The starting design is a 76-residue minibinder that sits against an FkbM family methyltransferase from Mesorhizobium, meeting it with two strands and two helices.

Target sequence: MAFLKELLRKAARNFGYQIQKYPSAEFLSVPVFDLSVQLLMAVRGERLNFIQVGANDGRSGDPLNQYILQYPWYGMLIEPQPDMFAQLCENYASVHDRLIFENVAIANGLSSITMYRGQGKDYPITSVHRRVVTQLAPHDVELLTVPCTTLDALIQKHGMSNVDILQIDAEGYDYDVLKTLNLAATSPLIIQFEHGLITSQEMNGAVRYLSSHGYRVLYGGRQIADTVALHKNFPVMVVNPRA

Starting design: MSRFPIFDPDDGDQEVELRIRFPPGMSPEDRREARRLIRKLRARRNSLDEQRQIFLQLLELGAIIELYVSYRRRRR

A model of the two together, with the target as the first chain:
């Protein structure tokens, strides 16, 4: 038994790895996005560059708020709703020197776009897609017309030569937002978007687009409607026993 | 070696977990400290910064940290 295990260990070293007796593996159930971000900071340092699409008011429930406040992140926050945008700027006033604020929507081929805003029981919802609003927040639906640009255009406008993290929460428009970024030119190490409000066809399109540009696409299990794509240059190995 | 993963709703309950391995080059002392740090991670009473510091300390000790994809059974 011991001789065979030692022989297998020697063979594994010859191929750049080792075989260890289980259960040396420790498993933590953590949201994939937060785990990926924390590992990236542990390996590459605390100063990261980010883009957030659909930043809303930047408060409770926002996945980036604590990171932006605690670490020297530099980045761009994009929110089309003028009232939410005003709150967003106020909430980040203490760190505004590290942040770029853009009051626009992200869409391709348009100078402006109409969004629907409705009132639900507990919260309002705004989306480019009427179907999202009529399903989730059907009361007092109003229209909001806002200017548009692309992620590529904003990156160029602000001279952002490196983006580590792209986070998208566009209430069902997430794939259309992703497509405004040329992944060959700008390849964030971590991309996160919410897939719960996009169609299966759009999700398949997103996976193909990301995979063709060197991303491993993961999603956070049955109860989490978030997709995380990790670029091949992400500095932590992703092990998939079925791949 | 190009892989082209396709989103498959029948891949079931995919989960991503943290896997921490101890390569042969870690000293017994470093392995003991790494196990202590892993126990702190499992206790789940860590702030964002405490958790990140634990990851950094594990890497400095020579542990290998990986994102591991696991699959739960969803049929039957």
């Amino acid at each position: 038994m011991a001789f065979l295990k030692e022989l297998l260990r020697k063979a594994a070293r010859n191929f750049g790895y080792q075989i260890q007796k289980y259960p040396s593996a420790e498993f933590l159930s953590v949201p994939v996005f937060d785990l990926s971000v924390q590992l990236l900071m542990a390996v590459r340092g605390e100063r990261l560059n980010f883009i957030q699409v659909g930043a809303n008011d930047g408060r409770s429930g926002d996945p980036l708020n604590q990171y932006i406040l605690q670490y020297p992140w530099y980045g761009m926050l994009i929110e089309p709703q003028p009232d939410m945008f005003a709150q967003l700027c106020e909430n980040y006033a203490s760190v505004h020197d590290r942040l770029i604020f853009e009051n626009v929507a992200i869409a391709n081929g348009l100078s402006s776009i109409t969004m629907y805003r409705g009132q639900g029981k507990d919260y309002p919802i705004t989306s480019v897609h009427r179907r999202v609003v009529t399903q989730l927040a059907p009361h007092d639906v109003e229209l909001l017309t806002v200017p548009c640009t692309t992620l590529d255009a904003l990156i160029q406008k602000h001279g952002m030569s490196n983006v580590d993290i792209l986070q998208i929460d566009a209430e069902g428009y997430d794939y259309d937002v992703l497509k405004t970024l040329n992944l060959a030119a700008t390849s964030p190490l971590i991309i996160q978007f919410e897939h719960g409000l996009i169609t299966s066809q759009e999700m398949n399109g997103a996976v193909r687009y990301l995979s063709s540009h060197g991303y491993r696409v993961l999603y956070g299990g049955r109860q989490i409607a978030d997709t995380v794509a990790l670029h091949k240059n992400f500095p932590v190995m992703v092990v998939n026993p079925r791949a | 070696m190009s892989r082209f993963p396709i989103f498959d709703p029948d891949d079931g309950d995919q989960e991503v977990e943290l896997r921490i391995r101890f390569p042969p080059g870690m000293s017994p002392e470093d392995r003991r400290e790494a196990r202590r740090l892993i126990r702190k991670l499992r206790a789940r009473r860590n702030s964002l910064d405490e958790q990140r510091q634990i990851f950094l300390q594990l890497l400095e000790l020579g542990a290998i940290i990986e994102l591991y994809v696991s699959y739960r059974r969803r049929r039957r």

On the binder's strands, Leu18 rests against target Leu28 and Leu35, while Leu67 and Val69 pair their backbones with the target segment around Val239. The first helix reaches target Glu26, and the second lies across target Gln38, Leu39 and Ala42. All structures and changes in binding described here are predicted, not measured. Each trial is compared with the baseline, the best design so far.

The first trial puts glutamate in place of Ile6, arginine in place of Gln51 and tyrosine in place of Phe55. Loop residue Ile6 grazes target Arg208; on the second helix, Gln51 hydrogen-bonds to target Gln38, and Phe55 covers target Leu35, Gln38 and Leu39. The variant ranks better and becomes the baseline. Arg51 keeps the hydrogen bond, Tyr55 lets go of Leu35, and Glu6 has no consistent partner, so the contacts do not explain the gain.

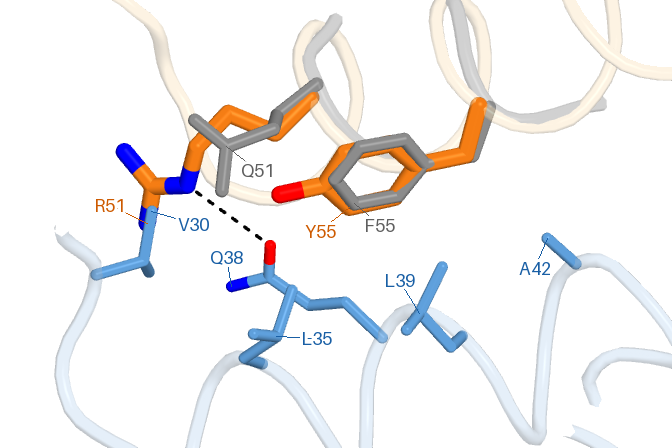
Tyrosine in place of Phe55 and arginine in place of Gln51 (old side chains gray, new orange), beside target Gln38 and Leu39 (blue). Each close-up shows one of several predicted models, with close polar atoms joined by dashes; the text counts only contacts that most of the models share.

Next come leucine in place of Pro5, isoleucine in place of Val16 and tyrosine in place of Leu41. Pro5 has no lasting contact, strand residue Val16 meets target Val32 and Leu218, and helix residue Leu41 meets target Leu28. A large predicted loss follows. Ile16 and Tyr41 keep those partners, and Tyr41 adds target Val30. Crowding by the larger side chains is possible, but the contacts give no clear cause.

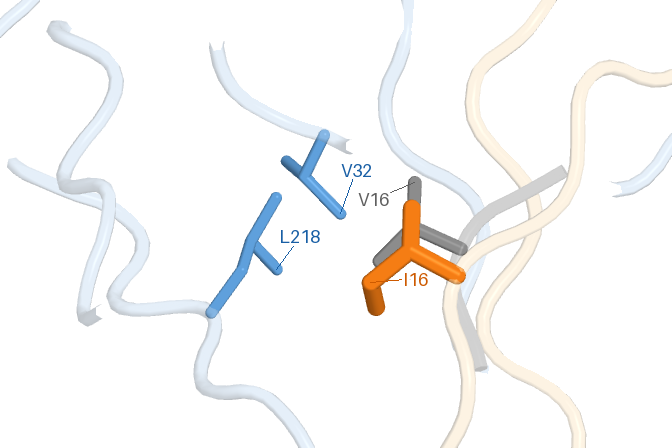
Isoleucine in place of Val16, beside target Val32 and Leu218.

The third trial has serine in place of Asp11, whose loop touches target Tyr219; phenylalanine in place of Tyr55, which covers target Gln38 and Leu39; and arginine in place of Glu60, outside the interface. It comes out behind in the prediction. Phe55 regains target Leu35, while Ser11 loses Tyr219. The lost loop contact or the missing tyrosine hydroxyl may be responsible.

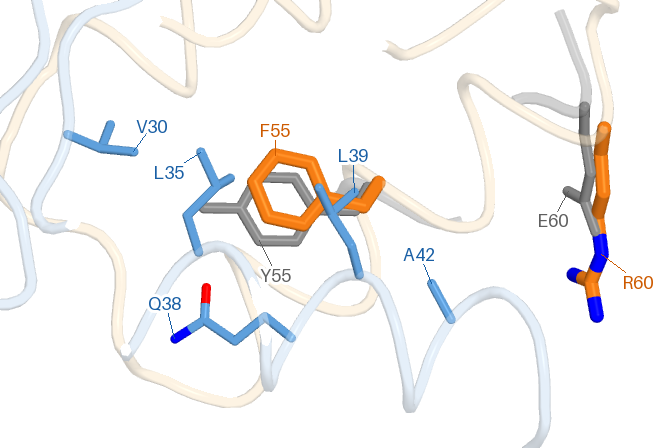
Phenylalanine in place of Tyr55 and arginine in place of Glu60, with target Leu35, Gln38 and Leu39.

The fourth combines aspartate in place of Phe4, isoleucine in place of Phe7 and aspartate in place of binder Tyr71. Phe4 has no regular partner, loop residue Phe7 lies against target Met203 and Tyr219, and strand residue Tyr71 engages target Asn240 and Arg242. This ranks worse. Ile7 retains only Met203, and Asp71 trades packing and a hydrogen bond for a salt bridge with Arg242. Losing broad aromatic surfaces plausibly costs more than the charge pair returns.

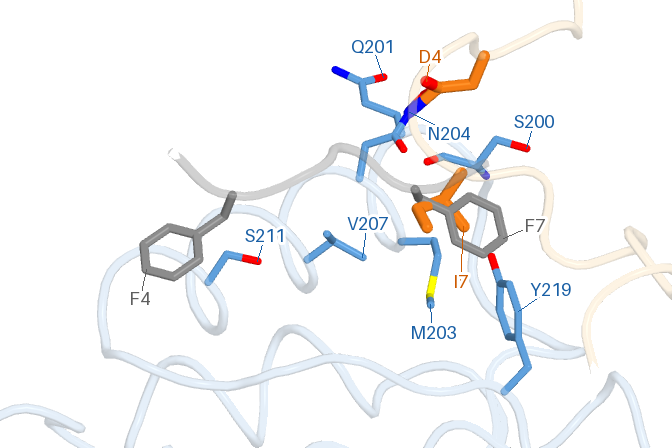
Isoleucine in place of Phe7 and aspartate in place of Phe4, with target Ser200, Met203 and Tyr219.

The fifth trial places tyrosine in place of Phe22, a loop residue that touches target Ser24 and Glu26. The prediction is essentially unchanged, and the baseline stays. The new ring also reaches target Pro23, a gain perhaps offset as binder Arg35 loses its salt bridge with Glu26.

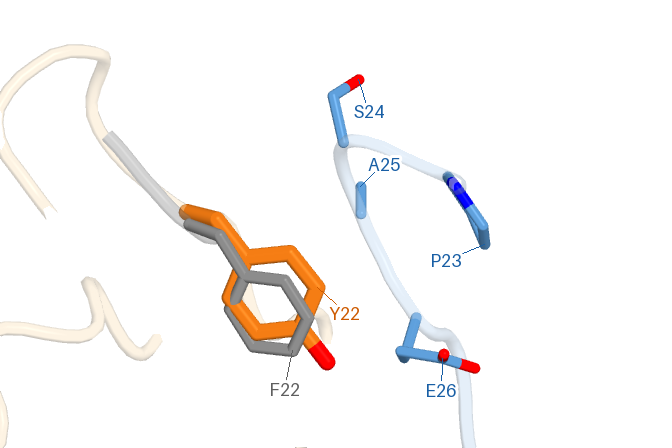
Tyrosine in place of Phe22, beside target Pro23, Ser24 and Glu26.

The sixth brings methionine in place of Glu17, histidine in place of Tyr55 and serine in place of Leu67. Strand residue Glu17 touches target Phe27, Tyr55 covers target Gln38 and Leu39, and Leu67 nestles among target Leu35, Leu39 and Val238. The variant is predicted to bind far more weakly. The binder shifts, Ser67 makes none of leucine's hydrophobic contacts, and binder Val69 loses its backbone bond to target Val239. A small polar residue at 67 probably leaves the second strand poorly anchored, though the other changes may contribute.

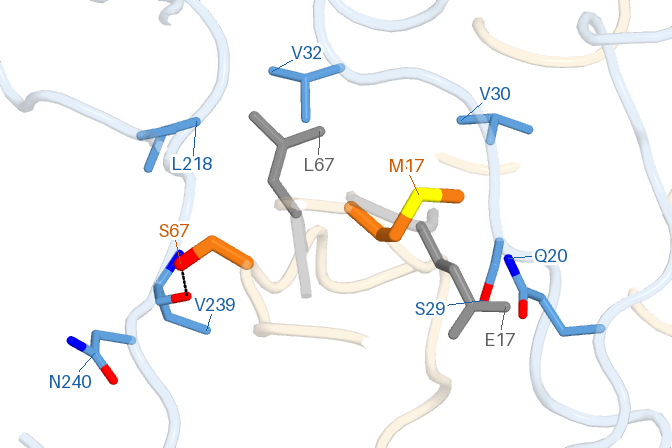
Serine in place of Leu67 and methionine in place of Glu17, with target Ser29 and Val239 and the old binder overlaid on the new pose.

In the seventh trial, phenylalanine stands in place of Leu18 and valine in place of Leu67. Both leucines touch target Leu35 and form backbone hydrogen bonds with the target. The pair ranks far worse. The binder cannot be placed reliably, so its new contacts are unknown; this hydrophobic patch may need leucine's shape as well as its nonpolar character.

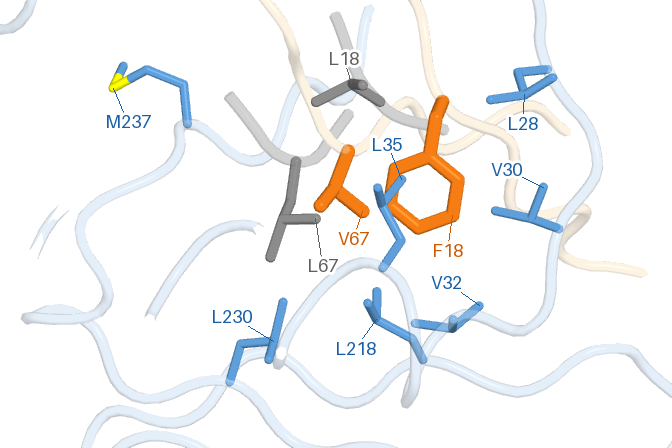
Valine in place of Leu67 and phenylalanine in place of Leu18, with target Leu28, Leu35 and Met237.

The eighth uses methionine in place of Phe7, glutamine in place of Glu17 and proline in place of Leu67. On the target, the old residues touch Met203 and Tyr219, Phe27, and the Leu35 patch, respectively. These changes are expected to hurt greatly. All keep their side-chain partners, but Pro67 loses the backbone bond to target Met237. Proline has no amide hydrogen to donate, making disrupted strand pairing a likely cause.

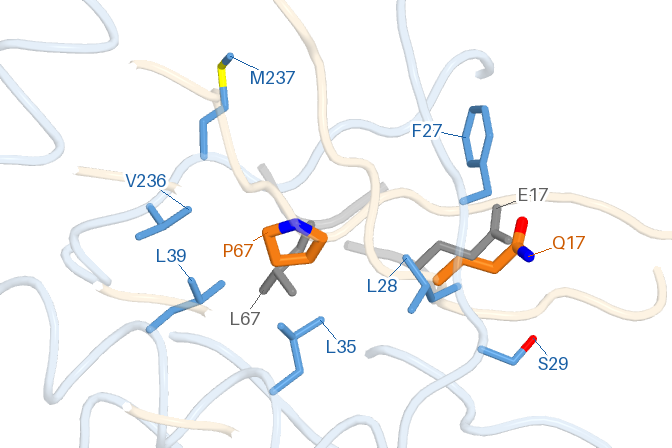
Proline in place of Leu67 and glutamine in place of Glu17, with target Phe27, Leu35 and Met237.

The ninth trial pairs tyrosine in place of Glu6, which has no stable contact, with threonine in place of Tyr55, over target Gln38 and Leu39. It falls far behind in the prediction. Tyr6 finds target Tyr219, but Thr55 only brushes Leu39, suggesting that threonine is too short to cover the target helix.

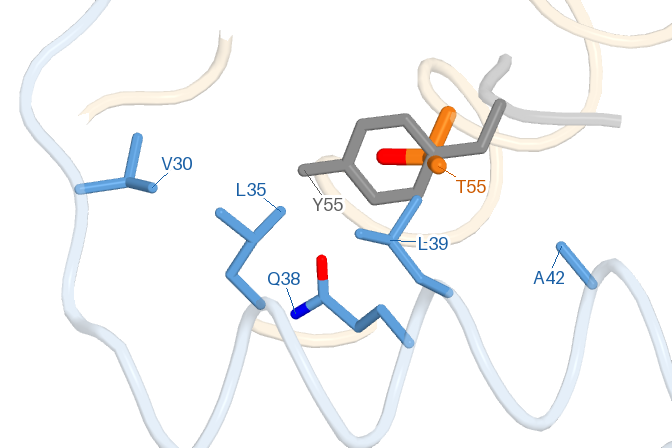
Threonine in place of Tyr55, with target Leu35, Gln38 and Leu39.

The tenth puts histidine in place of Gln14, threonine in place of Arg21 and asparagine in place of Asp49. On the first strand, Gln14 bonds to the backbone of target Tyr219 and Arg21 skims target Ser24 and Ala25; helix residue Asp49 bonds to target Tyr71, near the like charge of target Glu46. The result is a predicted loss. His14 adds packing against target Leu218 and Tyr219, while Asn49 sheds the repulsion but keeps only its backbone bond. Binder Phe22 and Arg35 also lose polar links to target Ser24 and Glu26, and these losses may outweigh the additions.

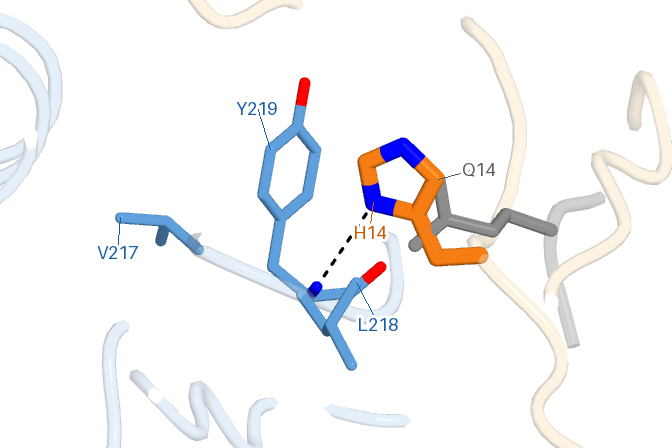
Histidine in place of Gln14, beside target Val217, Leu218 and Tyr219.

The eleventh trial has leucine in place of Arg52, a second-helix residue that lies against target Met41 and Ala42 and forms a salt bridge with target Glu46. The variant is predicted to bind more tightly and becomes the baseline. Leu52 settles among target Gln38, Met41 and Tyr71, and binder Tyr55 now reaches Ala42. A compact hydrophobic side chain apparently suits this spot better than a long charged one, even without the salt bridge.

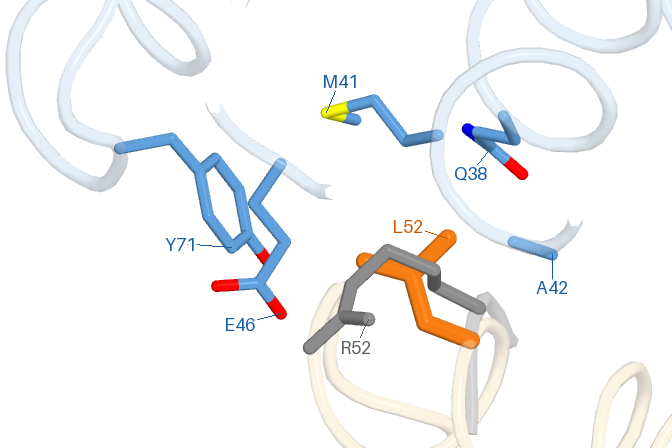
Leucine in place of Arg52, with target Gln38, Met41, Glu46 and Tyr71.

The twelfth combines glutamine in place of Glu6, lysine in place of Ile20 and glutamine in place of Asp49. In this baseline Glu6 bonds to target Asn204 and Arg208, strand residue Ile20 pairs with the backbone of target Glu26, and Asp49 bonds to target Tyr71. The predicted loss is large. No dependable binding arrangement emerges; a charge at hydrophobic position 20 could unsettle the strand, but that change is not isolated.

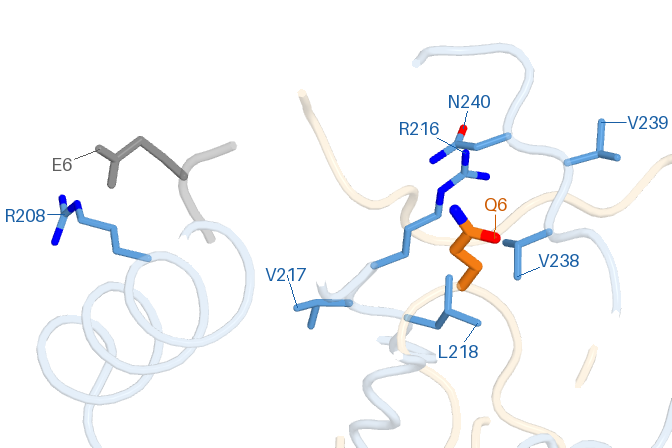
Glutamine in place of Glu6, overlaid on the earlier pose, with target Arg208, Arg216 and Leu218.

The thirteenth trial sets tyrosine in place of Gln14, which bonds to the backbone of target Tyr219, and aspartate in place of Glu66, a strand residue touching target Val239. It ranks worse. Tyr14 spreads over target Val32, Leu218, Tyr219 and their neighbours without that hydrogen bond, while the shorter Asp66 hardly reaches Val239. The added packing seems not to repay what is lost.

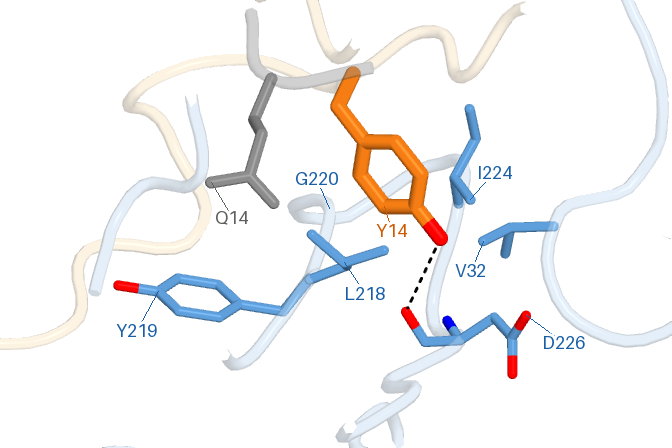
Tyrosine in place of Gln14, with target Val32, Leu218, Tyr219 and Ile224.

The fourteenth introduces glutamate in place of Asp13, phenylalanine in place of Leu18 and glycine in place of Arg72. Only Leu18 consistently touches the target, at Leu28 and Leu35. The variant comes out far behind in the prediction, and its placement is uncertain. Both variants carrying Phe18 behave this way, suggesting that the ring fits poorly, although neither tests it alone.

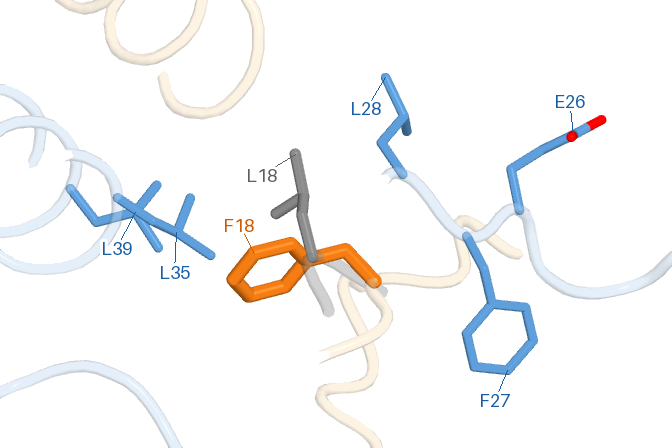
Phenylalanine in place of Leu18, overlaid on the earlier pose, with target Leu28, Leu35 and Leu39.

The fifteenth trial puts tyrosine in place of Glu6, the partner of target Asn204 and Arg208. It ranks about level, and the baseline is kept. Tyr6 holds no lasting contact, so the glutamate's polar links appear dispensable. This also points to Thr55 as the likelier cause of the ninth trial's loss.

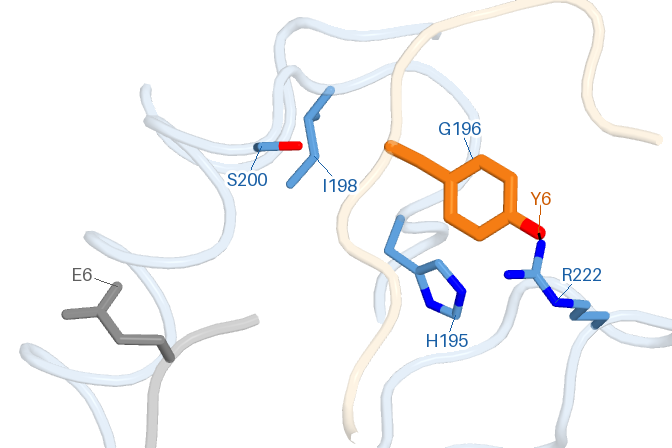
Tyrosine in place of Glu6, with target Ser200 and Arg222 and the old binder overlaid on the new pose.

The sixteenth has tyrosine in place of Phe7, which lies against target Met203 and Tyr219. The change is expected neither to help nor to hurt, and is not carried forward. Tyr7 keeps the same contacts, suggesting that the ring does the work and the hydroxyl adds little.

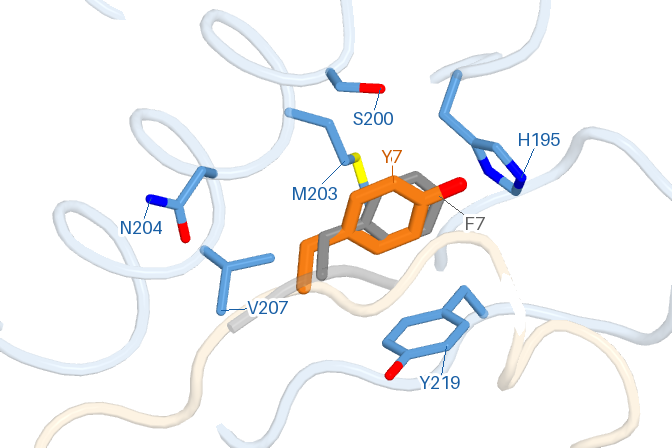
Tyrosine in place of Phe7, beside target Met203, Asn204 and Tyr219.

The seventeenth trial joins lysine in place of Glu17, which touches target Phe27, with tyrosine in place of Phe22, which touches target Ser24 and Glu26. The result is a predicted gain, and both changes are kept. Lys17 stays on Phe27, binder Tyr22 adds target Pro23, and binder Glu15 gains a hydrogen bond to target Ser29. Because Tyr22 alone is neutral on an earlier baseline, the lysine or the combination probably matters, perhaps by easing repulsion with nearby Glu15.

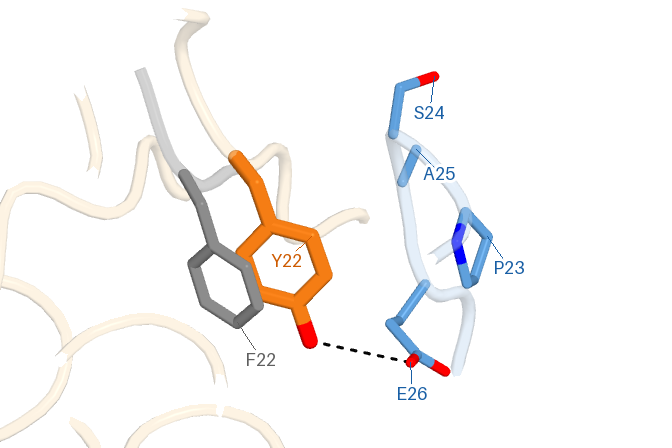
Tyrosine in place of Phe22, with target Pro23, Ser24, Ala25 and Glu26.

This design is the best overall, ranking far better than the start, with a confidently predicted interface. It carries Glu6, Lys17, Tyr22, Arg51, Leu52 and Tyr55.

Final design: MSRFPEFDPDDGDQEVKLRIRYPPGMSPEDRREARRLIRKLRARRNSLDERLQIYLQLLELGAIIELYVSYRRRRR

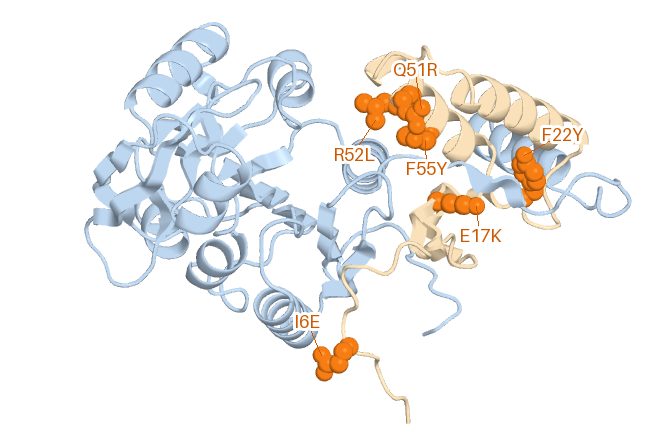
The final complex, with the target pale blue, the binder pale orange and side chains that differ from the start as orange spheres.

For this target, the predictions favor a binder whose strands pair with the target backbone at Ser24 to Leu28 and Met237 to Val239, with leucines at binder positions 18 and 67 covering the patch around target Leu35. On the second helix they favor leucine over arginine at 52, the only gain traced to a single change, and a large aromatic residue such as tyrosine at 55. Either phenylalanine or tyrosine serves at binder positions 7 and 22, and position 6 is tolerant. With less certainty, they favor glutamine at 14, lysine at 17 and tyrosine at binder position 71. Judging from combined changes, the things to avoid are serine, valine or proline at 67, phenylalanine at 18, a short side chain at 55 and possibly a charge at 20.